# Edits to a minibinder against protease synthase and sporulation negative regulatory protein PAI 1

The target was protease synthase and sporulation negative regulatory protein PAI 1, from the Terrabacteria group.

Target sequence: MNIDLSNCILKGEKLKDGKKLTVRIPKVEDAEKMVEYCNTVGGESDNLTFGKNEFHLNVEQEEEYIRNLKNNQNSFTILGIVDNTIVSMANIVGLKKKRFVHNSEIGISVRKDYWKNGIGSIMMEELIKFAKEKGMRNISLGVRADNKNAIKLYEKFGFQQVGLHKDYFNINGVFYDEILMDLYI

Starting minibinder: MRYHITARLKSLSKDLALLRDVTVDVDVDDPNVSEDELKRLGKEAVKEKYGETVKGAEVTIVDIEQ

Predicted starting complex, target first:
């Protein structure tokens, strides 16, 4: 992987619509934009905007999170940037114990206005590349069964369903399943 | 006795899949403390440190070290 350490840039890609996507590691200066991204993407859910501020850190906490990323060699956080705007965020988190260190878990999101542009695939490729470089053998994820676009993305990359938590989420009296998927690499 | 606990925060909505590891410390005087009790204390420590910002997230304890 070619890394521009001065700007933490991993990759530049031209999207289908002609815009340029930059994939890079977060900087402490990104904290406010990362908080805004989480609020925006969380608030873009249909009618599930309850707690839209409940899962993101405040800016100071986000700065601390970013500063601590370098302290975990088996985890990786990346941002997708278009026109100085964060349009995607993706994470891979591993484990520390030798018995489990070959395993990891991922999460990927893309701002709704930028769907259908291949961004999710680009972010997934970078996470898988990191996993392979770290000698990982299994990548796991959980996904809500109603997240059809994410499931399509995961299936495209060879993720296979390995389990189901039926009615795992209760969101205002509406129940959703969690699908568990693995990719062996 | 101080334990360093790694908690995995996960929020899965229709459009957001957020996954992060954070660390908290828990002090316990009981030499016979169980792993289940340490997990409970770790989750409480996460909620205390981060408050409302993790209210909607699934919190899983993924590592406990002394």

All structures and changes in binding described here were predicted by computation, and none was measured.

## D21R

D21R decreased predicted affinity relative to the starting design, which remained the running best. D21, on the binder's second strand, had rested against target V93. The longer, oppositely charged arginine may have fitted poorly there, but the mutant could not be placed reliably, leaving the cause uncertain.

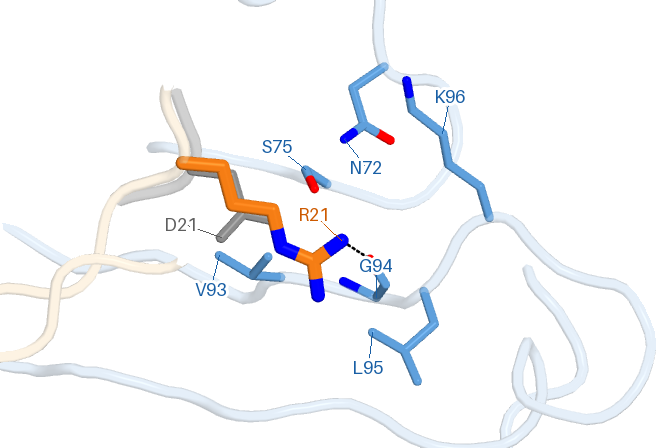
Binder edit D21R near target V93, G94 and K96, with the old side chain in gray, the new one in orange and target residues in blue. Here and below, any dashes link polar atoms that lie close in one sampled model; some don't hold up in repeat predictions, and the text doesn't count them.

## R8S

With R8S, predicted binding was weaker than for the running best. R8, on the binder's first strand, had lain against target V93, hydrogen-bonded to the target G94 backbone and formed a salt bridge with target E105. Serine only grazed E105, presumably lacking the reach and charge to replace arginine.

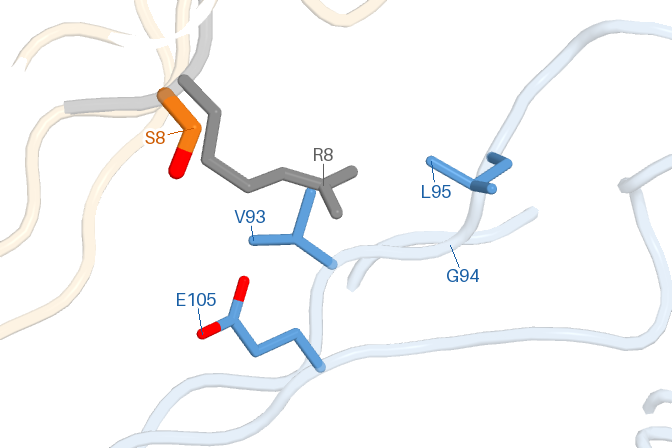
Binder edit R8S beside target V93, G94 and E105.

## E58K

E58K left predicted affinity essentially unchanged and was not kept. At this third-strand binder position, glutamate and lysine both leaned on target Y168 and hydrogen-bonded to it. The sign of the charge apparently mattered little while that pairing survived.

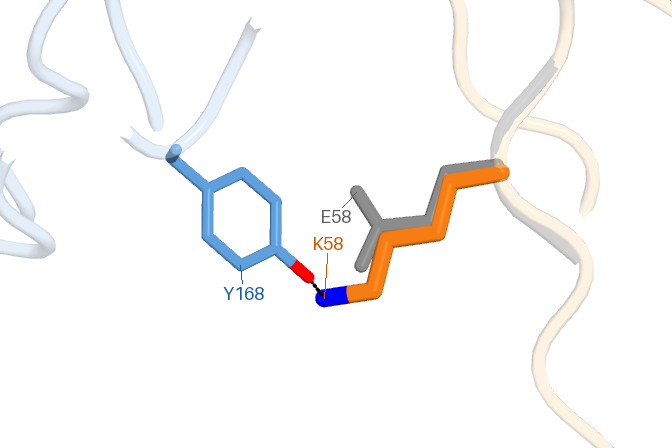
Binder edit E58K beside target Y168.

## S11Y+L19F

The modelled interface improved with S11Y+L19F, and this mutant became the running best. On the binder's first strand, Y11 kept serine's contact with target F55 and also reached target F50. On the second, F19 retained leucine's contacts with target V93, E105 and I106 and added a backbone hydrogen bond to target N91. Binder K10 lost its salt bridge to target E105. The aromatic rings probably covered these partly hydrophobic surfaces more fully, although neither edit was tested alone.

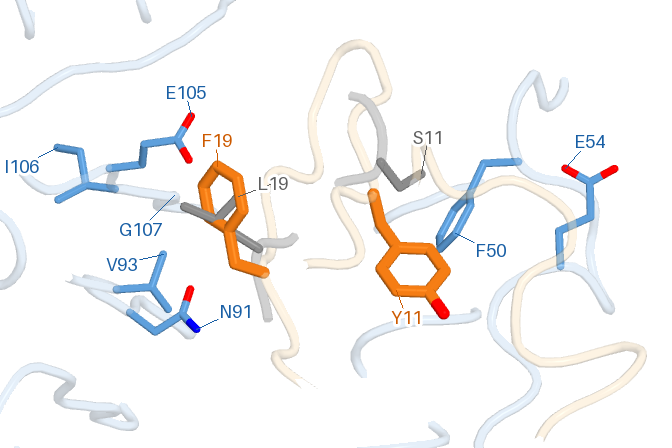
Binder edits S11Y+L19F among target F50, N91, V93, E105 and I106.

## R8M

The R8M mutant scored far below the running best. Methionine still reached target V93 and E105, but made neither arginine's hydrogen bond to the target G94 backbone nor its salt bridge. Length alone therefore seemed insufficient without the charged, hydrogen-donating tip.

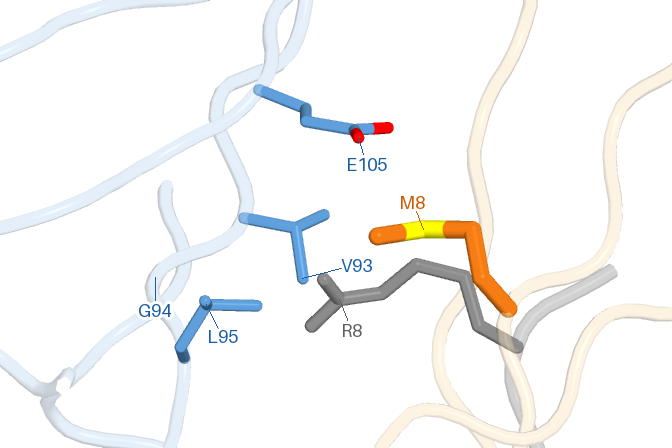
Binder edit R8M beside target V93, G94 and E105.

## K14Y+A17K

K14Y+A17K made the modelled interaction much weaker. In the loop between the binder's first two strands, K14 had contacted target R144, D146 and N147, whereas tyrosine retained only R144. Binder K17 kept alanine's contact with target G107, adding a hydrogen bond to the target G142 backbone and a salt bridge with target E178. Meanwhile, binder K10 lost its bridge to E178, and binder R8 its bridge to target E105. The new lysine may have displaced existing pairings, but the effects of the edits could not be separated.

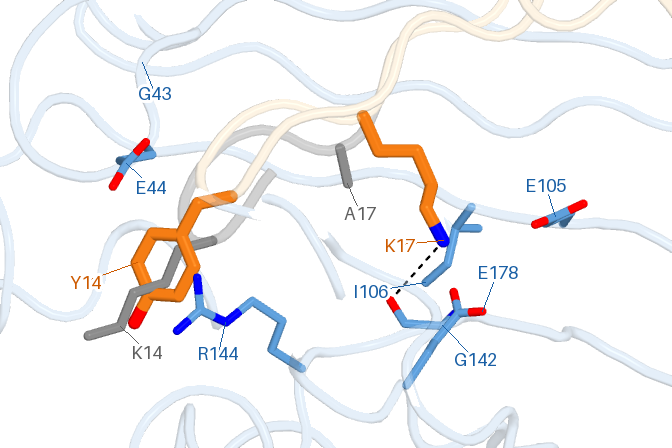
Binder edits K14Y+A17K among target E105, G142, R144 and E178.

## L18N

Predicted affinity decreased sharply with L18N. Leucine, on the binder's second strand, had nestled against target F55 and M89, while asparagine only brushed target N91, G107, I108 and S109. The binder shifted, and its R8 lost hold of target V93 and G94. A polar amide was probably a poor match for the hydrophobic patch that leucine had occupied.

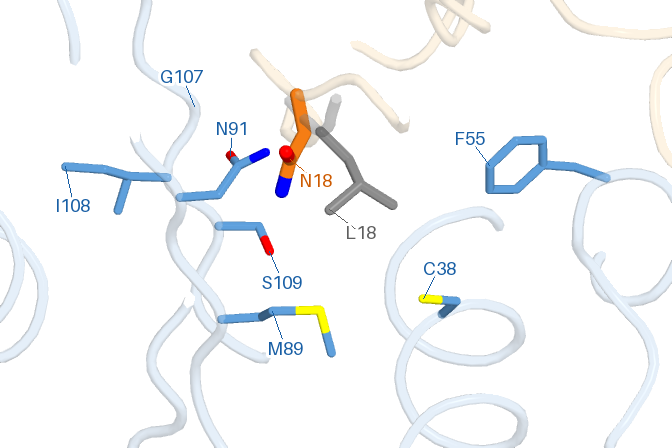
Binder edit L18N among target F55, M89, N91 and I108.

## E52I

E52I increased predicted affinity and joined S11Y+L19F in the running best. In the loop after the binder's helix, glutamate had contacted target H56, and isoleucine merely skimmed target N53, which did not explain the gain. The benefit may have been indirect, since binder Y11 now met target H56 and binder S13 hydrogen-bonded to the target G42 backbone.

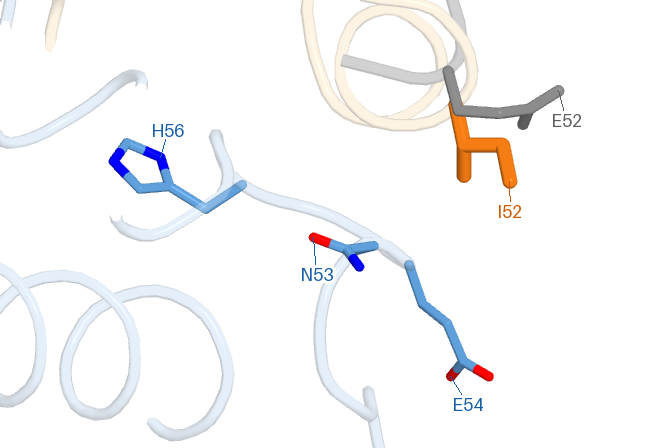
Binder edit E52I near target N53, E54 and H56.

## E58V

With E58V, the modelled interface deteriorated greatly. Valine exchanged glutamate's hydrogen bond to target Y168 for a nonpolar contact with target F169, and binder S13 lost its contacts with target G42. Given that lysine had been tolerated, the position seemed to need a long side chain capable of hydrogen bonding.

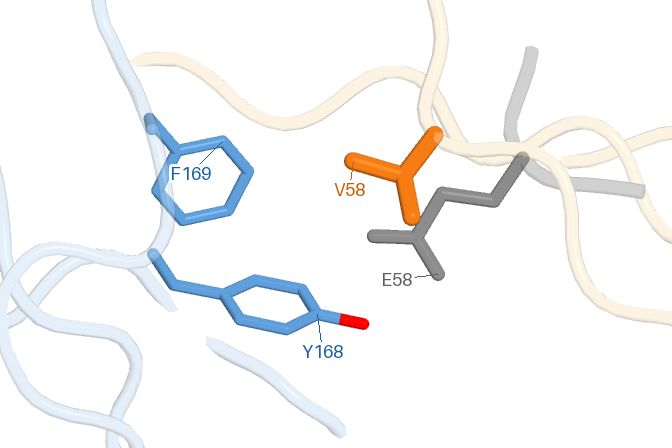
Binder edit E58V beside target Y168 and F169.

## R8A

Predicted binding was far weaker for R8A. No dependable model of the complex emerged. Alanine's methyl group could not reproduce arginine's polar bonds to target G94 and E105, a likely cause consistent with the serine and methionine mutants.

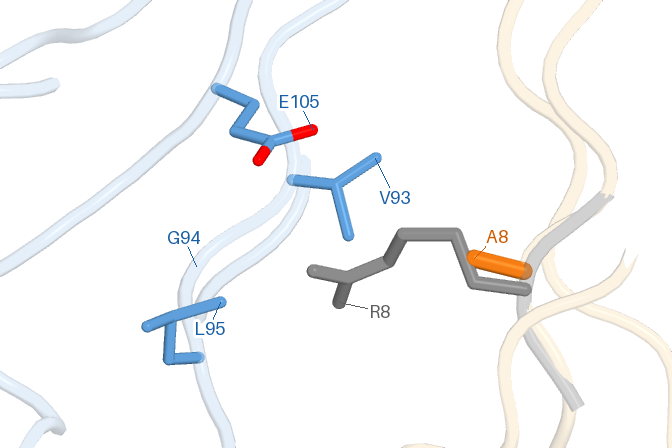
Binder edit R8A near target V93, G94 and E105.

## K10R

The K10R mutant scored about level with the running best, so lysine stayed. Both residues formed a salt bridge from the binder's first strand to target E178, suggesting that either positive group would serve. Binder L12 lost its contact with target G142 at no evident cost.

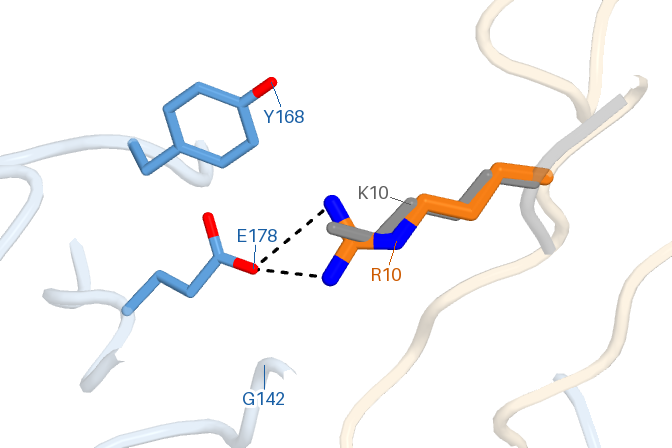
Binder edit K10R near target G142, Y168 and E178.

## Y11D

Y11D greatly decreased predicted affinity. The binder's tyrosine had lain against target F55 and H56, and with aspartate the binder's placement became uncertain. Because the starting design had accommodated a small serine here, placing a charge beside target F55 may have hurt in addition to removing the ring.

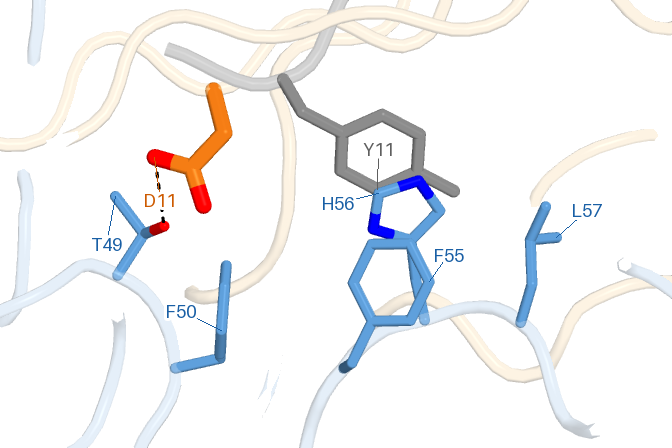
Binder edit Y11D near target F50, F55 and H56.

## R8E+Y11D+L16P

R8E+Y11D+L16P scored far below the running best and yielded no trustworthy bound arrangement. R8E reversed the charge that had paired with target E105, and Y11D had already been very damaging alone. Proline replaced a binder loop leucine that had covered target C38, V41, G42 and F55, but its own contribution could not be determined.

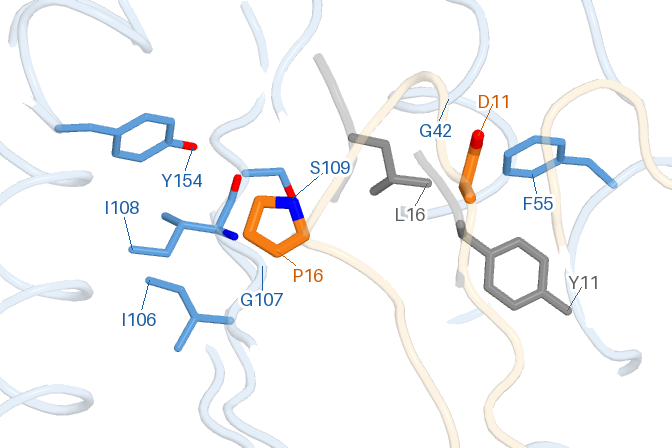
Binder edits L16P and Y11D near target G42, F55 and I108, with the mutant superimposed on the earlier design's pose.

## R8I+R20K+I64Y

The modelled interaction became much weaker with R8I+R20K+I64Y, and the binder moved on the target. Binder I8 made only glancing contact with target V93 and E105. On the second strand, K20 preserved arginine's salt bridge to target E62 and contact with target L57, but lost target H56 and Y65. On the third, I64 had grazed target K97, and tyrosine found no stable partner. Losing R8 plausibly contributed, judging from the single mutants, although the other edits may also have mattered.

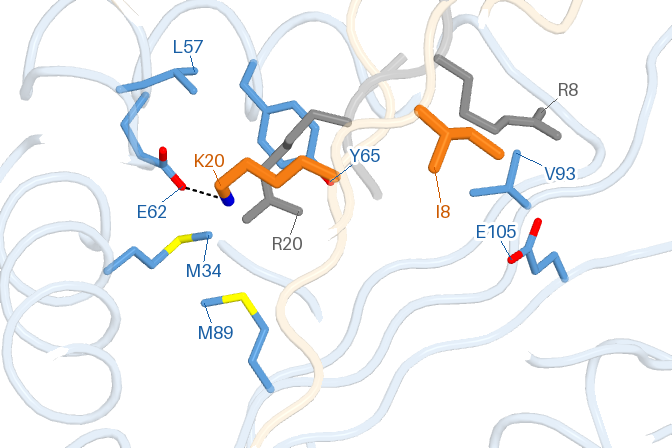
Binder edits R20K and R8I among target L57, E62, Y65, V93 and E105.

## K14E+Y50F+E58V

For K14E+Y50F+E58V, the modelled interface deteriorated markedly. Binder E14 kept the backbone hydrogen bond to target N147 but replaced lysine's salt bridge to target D146 with a like-charge approach. F50, on the binder's helix, retained tyrosine's contact with target Q61 and added target L57. Binder V58 touched target Y168 and F169 without a hydrogen bond, and the binder shifted. E58V had been very costly alone, so any further penalty from charge repulsion remained an inference.

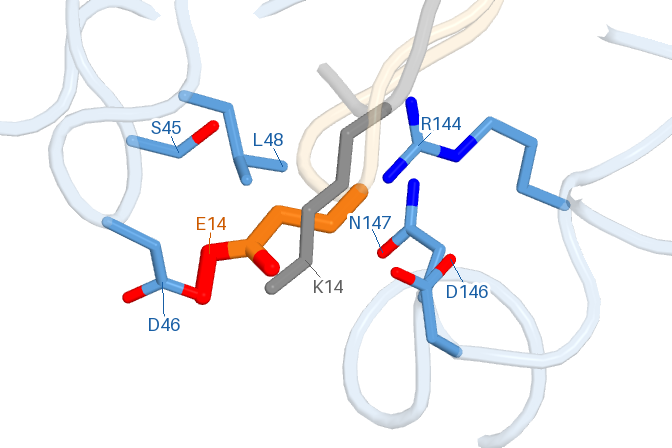
Binder edit K14E near target S45, R144, D146 and N147.

## K14R+R20Y+T53Y

Predicted binding was stronger with K14R+R20Y+T53Y, and all three edits were kept. Binder R14 stayed against target R144 and D146 and added a backbone hydrogen bond to target D46, although it lost the D146 salt bridge and approached the like-charged target K112. Binder Y20 retained arginine's contacts with target H56, L57 and Y65, and met target E62 through packing and a hydrogen bond instead of a salt bridge. Binder loop residue Y53 extended threonine's contact with target L57 to target N58 and Q61. Broader aromatic coverage of this target loop and helix may have helped, but no edit was isolated.

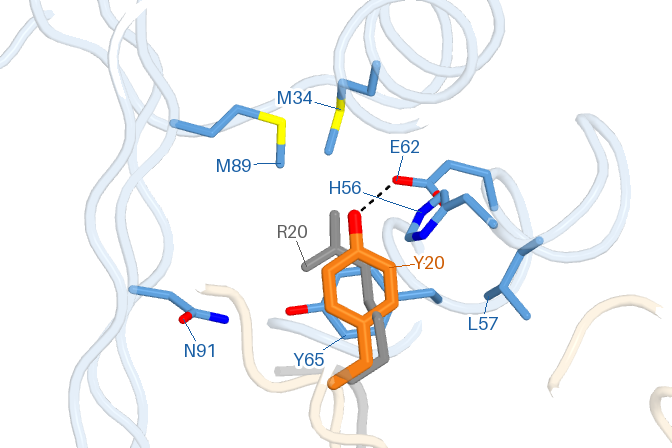
Binder edit R20Y among target H56, L57, E62 and Y65.

## S11Y+K14R+L19F+R20Y+E52I+T53Y

The best design overall combined these six edits. It scored far above the starting design, and its interface was predicted with confidence.

Final minibinder: MRYHITARLKYLSRDLALFYDVTVDVDVDDPNVSEDELKRLGKEAVKEKYGIYVKGAEVTIVDIEQ

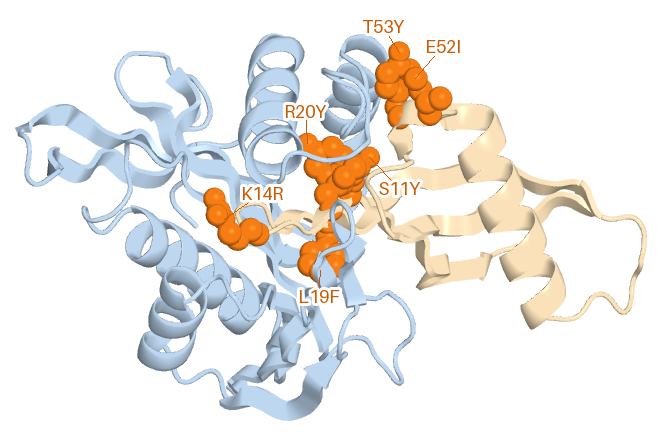
The whole final complex, with the target in pale blue, the binder in pale orange and side chains that differ from the start as orange spheres.

The predictions favored a binder with long polar side chains at specific anchors. The clearest was arginine at binder position 8, engaging target V93, G94 and E105. Binder position 10 accepted lysine or arginine opposite target E178, and position 58 accepted glutamate or lysine as a hydrogen-bonding partner for target Y168.

They also favored hydrophobic leucine at binder position 18, near target M89, and tyrosine at position 11, against target F55 and H56. Support for binder Y11 over serine, like that for R14, F19, Y20 and Y53, came only from combined edits. Isoleucine at binder position 52 helped alone, for unclear reasons.

The predictions argued against replacing binder R8, or placing asparagine at 18, aspartate at 11, arginine at 21 or valine at 58. New contacts were no guarantee of stronger predicted binding when established polar pairings were lost.